# Side-chain changes in a minibinder for PpsC

The target was phthiocerol synthesis polyketide synthase type I PpsC.

Target sequence: MHAALVTSFDRPPQYTEVPDPEPGPDEVLVHVLAAGLHPRVRSGAAGTHYTSDGALPLVPGFDGVGRTEDGRRVFFAGLHAPRGSMAELVAVPAGRLVELPPGLDDVTIAAAMNPAMSAWLALRHRAALQPGESVLVLGATGNAGRLAVQLARHLGARRIVGAGRDATSLEVVRRLGADAIVPLTADDVAERLAREAADVDVVVDYVWGAPTEQALAAVTGARSDPAHLLRWVHVGATAGPTITLPAATLRKTNVQVSGSGQGSVSPEGMVGAITELATLLPQVRPAVDVVAVPLREVAAAWEARTASGTRVVLVP

Starting minibinder: SNEKVEELKEKVRSGEDLDEIEFLFQSLMGTSDEDEVMQFLHEFAEKTDNEEIKDFLLDLLEDYADEF

Predicted starting complex, target first:
């Protein structure tokens, strides 16, 4: 078969003929249709990801869309080196396969599932967003943040506030279903957050750092009922890895801060979330910017810069 | 110590090799050095007068937040 093969951590993977994989007793052979090039895929191929054991050669890619030999169209995830999805074939543990309903193309699913899982776990499982509740999305302009807006609307949110730094991207966020937008670069951002988001039930936070400190102060300081529960879910940290959180914030308002990431979900929970999303994504119709690239061009795709927010998907 | 972290910092300060900055950044995400790198890039982007490097770094940080 052909695969993207990493033979050195200081070079891009090369399109290479390798032996076909031999599936074990509990594994299924999958014909790959699309494989996402995510940031974790690049660090895995560089041997620097915290899950890397440093062994070479390896095939990069931890998720994708494929077809089993019995004809099932599936999403799979949770692959580890030396096996990967950037190949014509991959052997996948049977428990990591999720059958895909019709209605959305392979490339869009491969691009969207990872950032959609980020948003879905935060909204559905960590915050437990209920129909009729209101949401602030901090960092709404990225792929995950935009999907959080779309998924919050699907979950029956009554009001969605999207905050981000790029004004043009915020107009996209408004069209996707945000009832209000807040530029994080505005001089009056604290006043805007207090006006637009003081009474939200849930915050999904991709930003962290100083903007999150400002948002916490603005939102908690302006709540009409300080005893009403506010669930603040940390997901990303684009503005820095830490915040200063005054003790009075936690005592004077009913705010709960939690995290959402790979460490907050079991392998079974991850398969469950992917299964839920597989049925939802055709209805949601995720707004992702994607470029499909033939697998034989993987080295060029690895070296090329794409526009900010554009996902690259490799097609065998 | 991580030589890649120091190389990233030097290239960011020079601002002349954006493709290599992106490559080094991506190689350091998901490592024990991630917090140090994120802190450095955020602080540099806030202080720099170079609008091109500022916008590049902010876009890079935002793109990484998409990762599950």
């Amino acid at each position: 078969m052909h695969a993207a093969l990493v033979t050195s951590f200081d070079r891009p993977p090369q399109y290479t003929e390798v032996p076909d994989p031999e599936p074990g007793p509990d594994e299924v052979l999958v014909h790959v249709l699309a494989a996402g090039l995510h940031p974790r895929v690049r660090s895995g191929a560089a041997g620097t990801h915290y899950t890397s054991d440093g062994a070479l050669p390896l095939v990069p890619g931890f998720d994708g869309v494929g077809r089993t030999e019995d004809g099932r169209r599936v999403f799979f995830a949770g692959l580890h080196a030396p096996r990967g999805s950037m190949a014509e074939l991959v052997a996948v543990p049977a428990g990591r396969l999720v059958e895909l309903p019709p209605g959305l193309d392979d490339v869009t699913i491969a691009a969207a599932m990872n950032p959609a899982m980020s948003a879905w776990l935060a909204l559905r499982h960590r915050a437990a967003l209920q129909p009729g509740e209101s949401v602030l999305v901090l960092g709404a302009t990225g792929n995950a943040g935009r999907l959080a807006v779309q998924l919050a609307r699907h979950l029956g949110a009554r009001r969605i506030v999207g905050a981000g730094r790029d004004a043009t991207s915020l107009e996209v966020v408004r069209r996707l279903g945000a009832d209000a937008i807040v530029p994080l670069t505005a001089d009056d951002v604290a006043e805007r957050l207090a006006r637009e988001a003081a009474d939200v039930d849930v915050v999904v936070d991709y930003v962290w750092g100083a903007p999150t400190e400002q948002a916490l102060a603005a939102v908690t300081g302006a709540r009409s009922d300080p005893a009403h529960l506010l669930r603040w879910v940390h997901v990303g940290a684009t503005a820095g890895p830490t915040i200063t959180l005054p003790a009075a914030t936690l005592r004077k308002t009913n705010v709960q801060v939690s995290g959402s990431g790979q460490g907050s979900v079991s392998p079974e929970g991850m398969v469950g979330a992917i299964t839920e999303l597989a049925t939802l994504l055709p209805q949601v119709r995720p707004a992702v910017d994607v470029v499909a690239v033939p697998l034989r061009e993987v080295a060029a795709a690895w070296e090329a810069r794409t526009a900010s927010g554009t996902r690259v998907v490799l097609v065998p | 110590s991580n030589e890649k972290v120091e190389e990233l910092k030097e290239k960011v300060r020079s601002g002349e090799d954006l493709d290599e900055i992106e490559f080094l950044f991506q190689s350091l995400m998901g490592t024990s050095d991630e917090d140090e790198v994120m802190q450095f890039l955020h602080e540099f982007a806030e202080k720099t007068d170079n609008e091109e490097i500022k916008d590049f770094l902010l876009d890079l940080l935002e793109d990484y937040a998409d990762e599950f």

Every structure and outcome here was computed, and none was confirmed by experiment.

## Round 1: L18Y and E67W

Leu18, in the binder's second helix, grazed target Arg305. Glu67, in its C-terminal tail, lay against target Pro39 and Arg40 and hydrogen-bonded to the Arg40 backbone. Per the model, binding after L18Y and E67W fell below that of the starting design, which remained the incumbent. The variant could not be placed reliably, so neither change could be singled out.

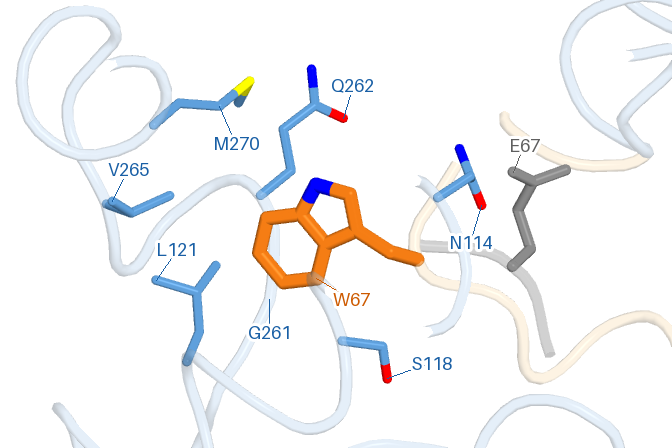
E67W near target Asn114, Ser118 and Gln262, with the old side chain gray, the new one orange and target residues blue. Dashes in these pictures mark polar contacts in a single prediction; a bond that most other predictions lack is treated as absent in the text.

## Round 2: M38F

Met38, in the binder's third helix, brushed target Ala237 and Thr238. The prediction for M38F was no real effect on binding. The ring only skimmed Ala237, suggesting that it found little extra surface to cover.

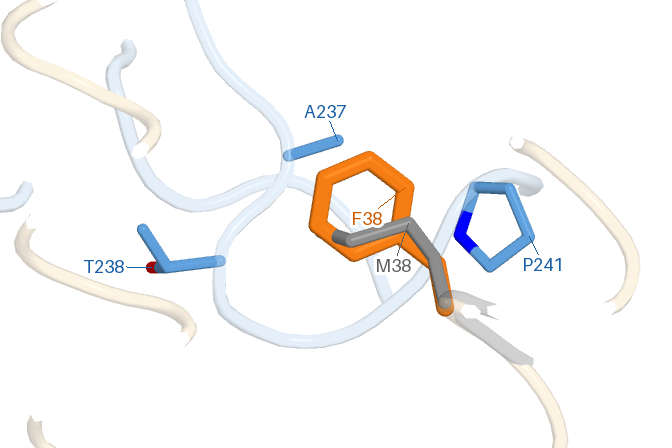
M38F beside target Ala237, Thr238 and Pro241.

## Round 3: L18I

L18I moved the branch point of binder Leu18, at the fringe of target Arg305. Binding-wise, the variant was predicted to be about the same. Its pose was uncertain, leaving no contacts to interpret.

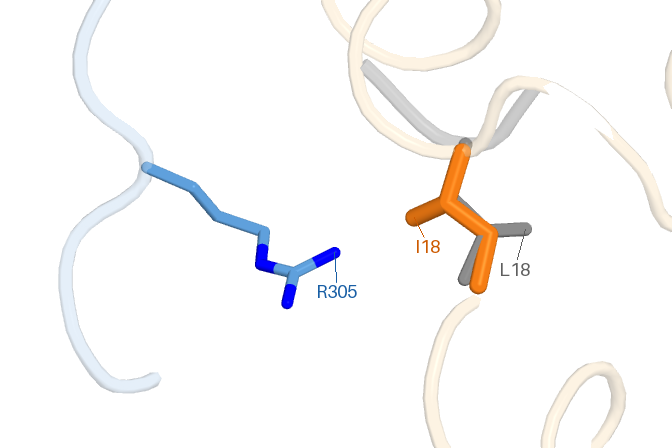
L18I with target Arg305.

## Round 4: E67D

E67D shortened the binder's acidic side chain beside target Pro39 and Arg40. Modelled binding moved neither up nor down. Aspartate kept the Pro39 contact and the bond to the Arg40 backbone but stopped nestling against Arg40, so that packing seemed dispensable.

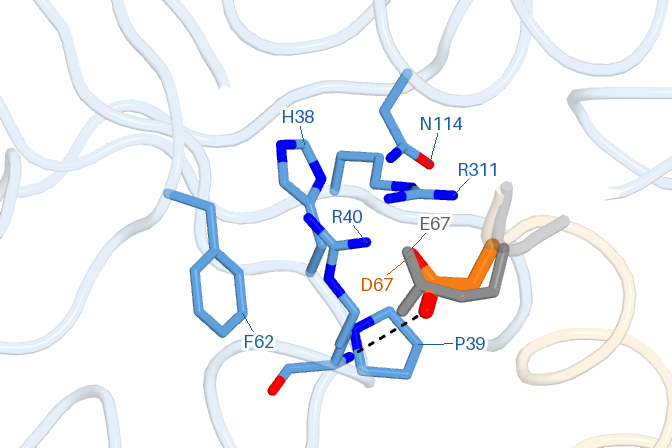
E67D with target Pro39, Arg40 and Asn114.

## Round 5: S27Q

Ser27, in the binder's second helix, hydrogen-bonded through its backbone to target Thr48. The computed verdict on S27Q was a tie. Glutamine reached target Ala46 to no evident benefit, and the backbone bond, which needs no particular side chain, survived.

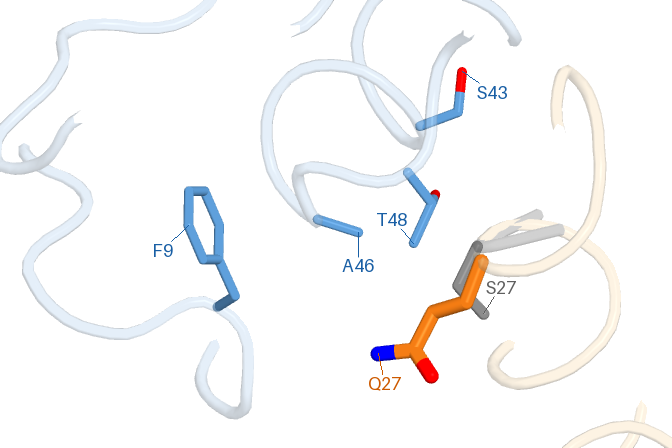
S27Q near target Ser43, Ala46 and Thr48.

## Round 6: Q26F and D66S

Gln26, in the binder's second helix, touched and hydrogen-bonded to target Arg42. Asp66, in the tail, sat against target Gly142 and Asn143, with hydrogen bonds to Asn143, Ala144 and Arg311. In predicted binding, the variant with Q26F and D66S was essentially unchanged.

Phe26 covered target Pro39 and Arg42, and binder Phe23 picked up target Asp10 and Arg11. Ser66, however, gave up the aspartate's bonds and rested against target Tyr206. Gains and losses may have cancelled.

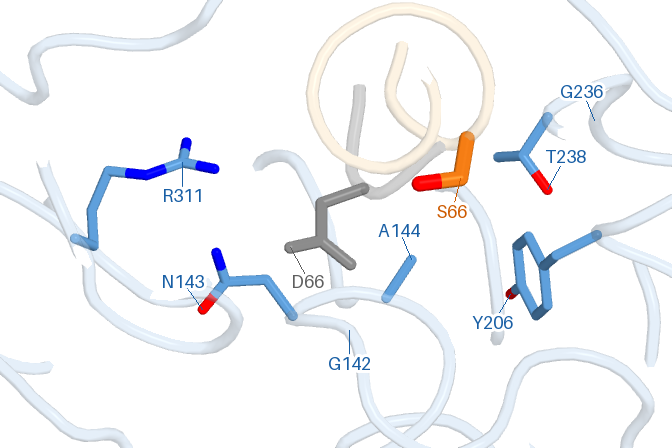
D66S among target Asn143, Ala144, Tyr206 and Arg311.

## Round 7: D63L and D66Y

D63L replaced an aspartate in the binder's fourth helix that hydrogen-bonded to target Ser308 and Gly309, while D66Y replaced the one at target Asn143 and Ala144. The model put binding roughly level with the incumbent. With no dependable pose, this was weak evidence that either larger residue fitted.

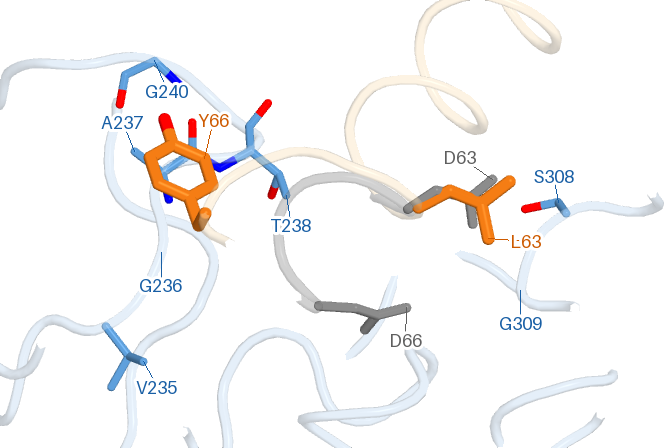
D63L and D66Y laid onto the earlier design's pose, near target Thr238, Ser308 and Gly309.

## Round 8: D66T and E67Q

D66T and E67Q neutralized the binder's tail acids, which bonded to the target backbone at Asn143 and Ala144 and at Arg40, respectively. The predicted call was reduced binding, and the pair was dropped. No trustworthy pose emerged to explain the loss.

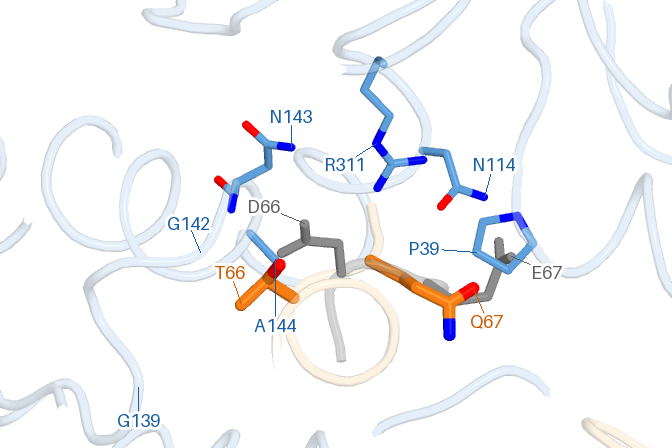
D66T and E67Q laid onto the earlier design's pose, with target Pro39, Asn143 and Arg311.

## Round 9: D66N and F68L

D66N turned the binder's acid at target Asn143 into an amide. F68L shrank its terminal residue, which occupied a pocket including target Met117, Leu121, Gly261, Gln262 and Met270. As for binding, the variant was computed to be comparable to the incumbent.

Asn66 shifted to target Ser118 and Tyr206. Leu68 lost touch with Gly261 and Gln262 but retained Met117, Leu121 and Met270, perhaps preserving the hydrophobic packing that mattered most.

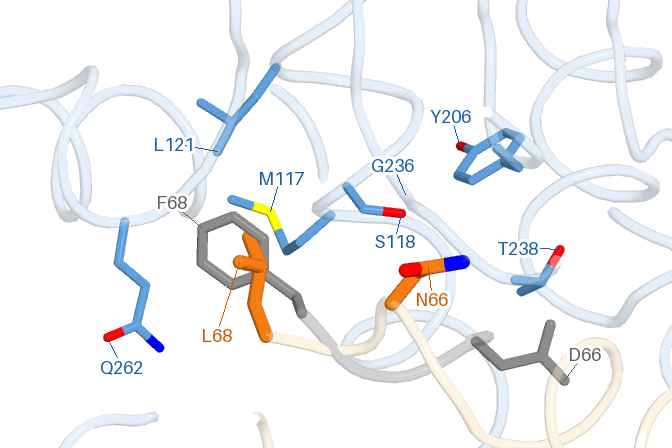
F68L and D66N with target Met117, Ser118, Leu121 and Tyr206.

## Round 10: D35S and E67A

Asp35, in the binder's third helix, leaned on target Pro241, and Glu67 on target Pro39 and Arg40. After D35S and E67A, modelled binding moved downward, so the starting design stayed the incumbent. Trimming both side chains may have removed useful contacts, but the pose was too uncertain to tell.

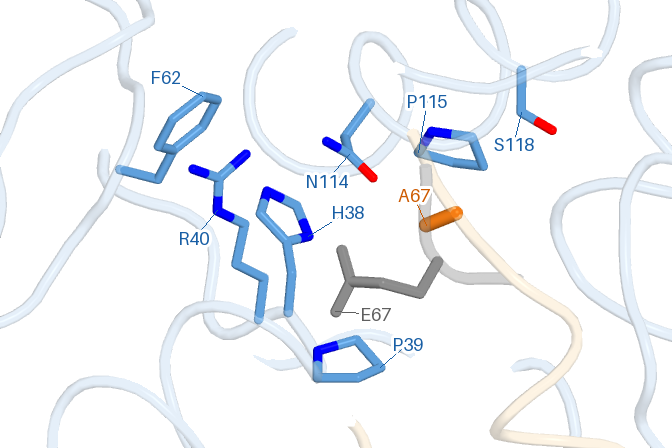
E67A near target His38, Pro39 and Arg40.

## Round 11: L58Y

Leu58, in the binder's fourth helix, rested against target Arg165. L58Y was predicted to enhance binding, and the variant became the incumbent.

Tyr58 kept the same partner. An aromatic ring can interact favorably with arginine's flat, positively charged end, which plausibly explained the gain. Nearby contacts also adjusted, with binder Asp59 hydrogen-bonding to target Ser308 and binder Glu62 reaching target Gly142.

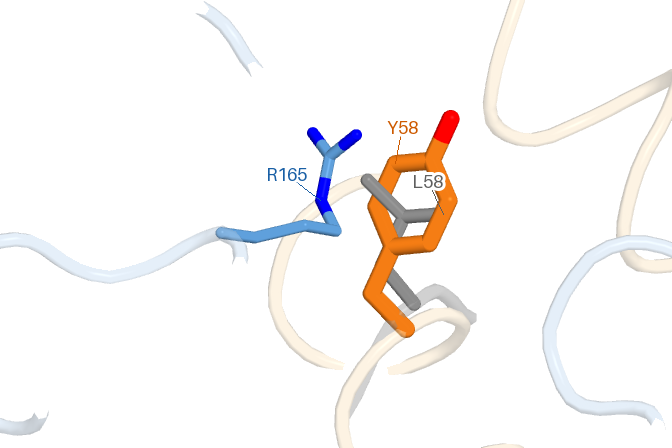
L58Y beside target Arg165.

## Round 12: E22Q and Q26F

Both changes fell in the binder's second helix, where Glu22 only grazed target Arg305 and Gln26 lay against target Arg42. Binding-wise, the variant with E22Q and Q26F was predicted to be greatly improved, and both were carried forward.

Gln22 settled against Arg305 and hydrogen-bonded to target Ala304 and Thr306. Unlike a carboxylate, its amide can donate hydrogen bonds to backbone carbonyls, which probably suited this loop. Phe26 spread across target Pro39 and Arg42, both good partners for a ring. Binder Phe23 again met target Asp10 and Arg11, and binder Lys4 formed a salt bridge with Asp10.

Neither change was tried alone, and Q26F had only tied when paired with D66S, so the credit belonged to the combination.

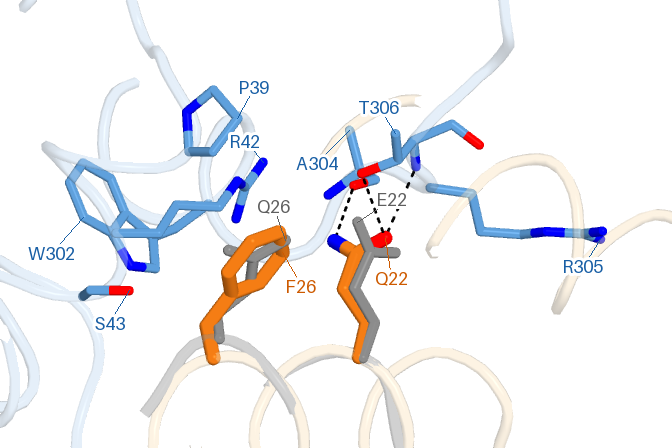
E22Q and Q26F with target Pro39, Arg42, Ala304, Arg305 and Thr306.

## Round 13: F23L

F23L removed the ring in the binder's second helix that now lay on target Asp10 and Arg11. According to the model, binding held about steady, and Phe23 stayed. Leucine found target Pro12 instead, possibly offsetting the lost contacts.

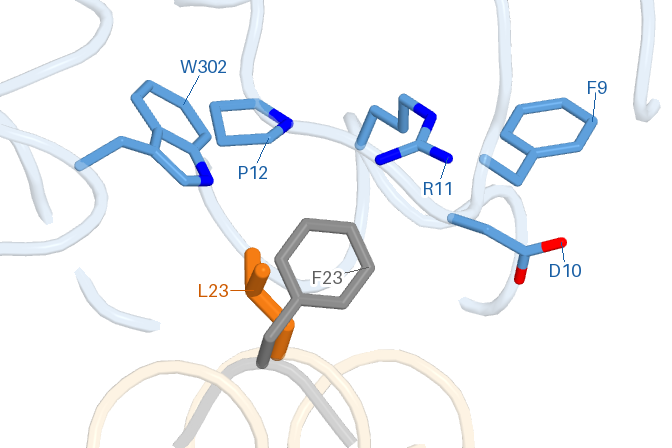
F23L among target Asp10, Arg11, Pro12 and Trp302.

## Round 14: K54R

Lys54, in the binder's fourth helix, had no consistent contact with the target. The prediction was that K54R did little to binding. Arginine kept the charge and likewise found no lasting partner.

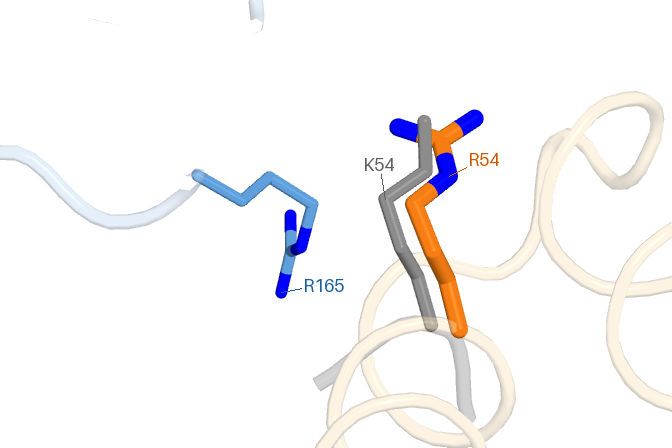
K54R with target Arg165.

## Round 15: L60E

Leu60, also in the binder's fourth helix, lightly touched target Thr306. In computed binding, the L60E variant was impaired, and it was set aside.

Glu60 made no stable target contact, and binder Gln22 lost its bonds to the backbone of target Ala304 and Thr306. A charge in place of a hydrophobic residue may have disturbed the packing that held Gln22 against that loop.

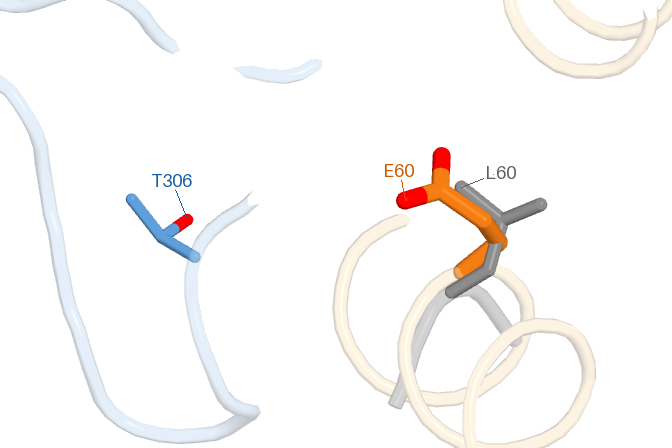
L60E near target Thr306.

## Round 16: D66S and E67Q

In the incumbent's tail, Asp66 bonded to the backbone of target Asn143 and Ala144 and formed a salt bridge with target Arg311, while Glu67 touched target Arg40. Per the model, binding after D66S and E67Q moved upward, and both were kept.

Ser66 preserved the Asn143 and Ala144 bonds and held Arg311 through its own backbone. Gln67 met target Pro39 and hydrogen-bonded to the Arg40 backbone and, through its own backbone, to target Ser118. Neutral polar residues may have satisfied these groups without the cost of burying charge.

Neutrality alone was not enough, since D66T with E67Q had fared worse and D66S with Q26F had tied. Serine's smaller size, the pairing or the intervening changes could have made the difference.

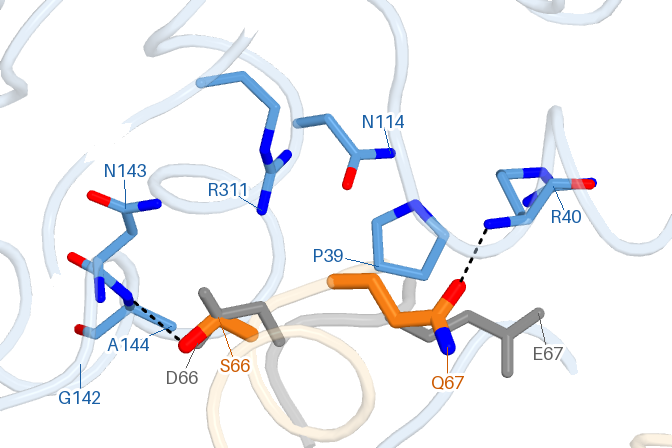
D66S and E67Q with target Pro39, Arg40, Asn143, Ala144 and Arg311.

## The resulting design

The best design overall carried E22Q, Q26F, L58Y, D66S and E67Q. It had a confidently modelled interface and was predicted to bind far better than the start.

Final sequence: SNEKVEELKEKVRSGEDLDEIQFLFFSLMGTSDEDEVMQFLHEFAEKTDNEEIKDFLYDLLEDYASQF

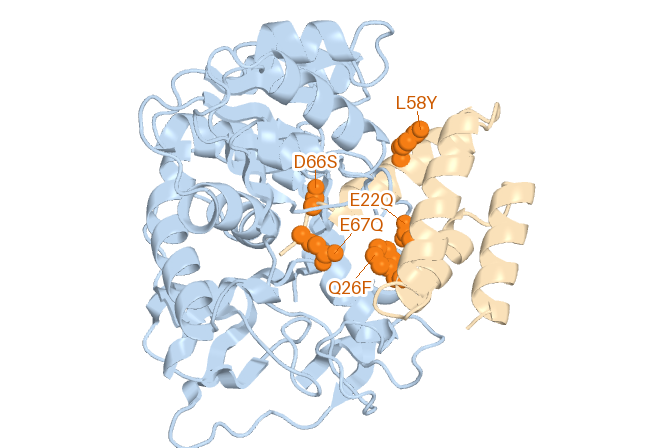
The whole complex, with the target pale blue, the binder pale orange and side chains that differ from the start as orange spheres.

## What PpsC wanted from a binder

On the binder's second helix, the predictions favored an amide at position 22 for the backbone of target Ala304 and Thr306, together with an aromatic ring at 26 for target Pro39 and Arg42. Position 23 accepted phenylalanine or leucine. On the fourth helix, they favored tyrosine at 58 against target Arg165.

In the tail, they favored serine at 66 paired with glutamine at 67, bonding to the target backbone, at least once the helix changes were present. Phenylalanine at 68 filled the hydrophobic pocket around target Met117, Leu121 and Met270, and leucine was tolerated there alongside D66N.

The predictions argued against an acid at binder position 60, even though Leu60 scarcely met the target. They also disfavored tryptophan or alanine at 67 and threonine at 66, though each was tried only with a second change. The single changes at binder positions 18, 27, 38 and 54 offered no predicted gain.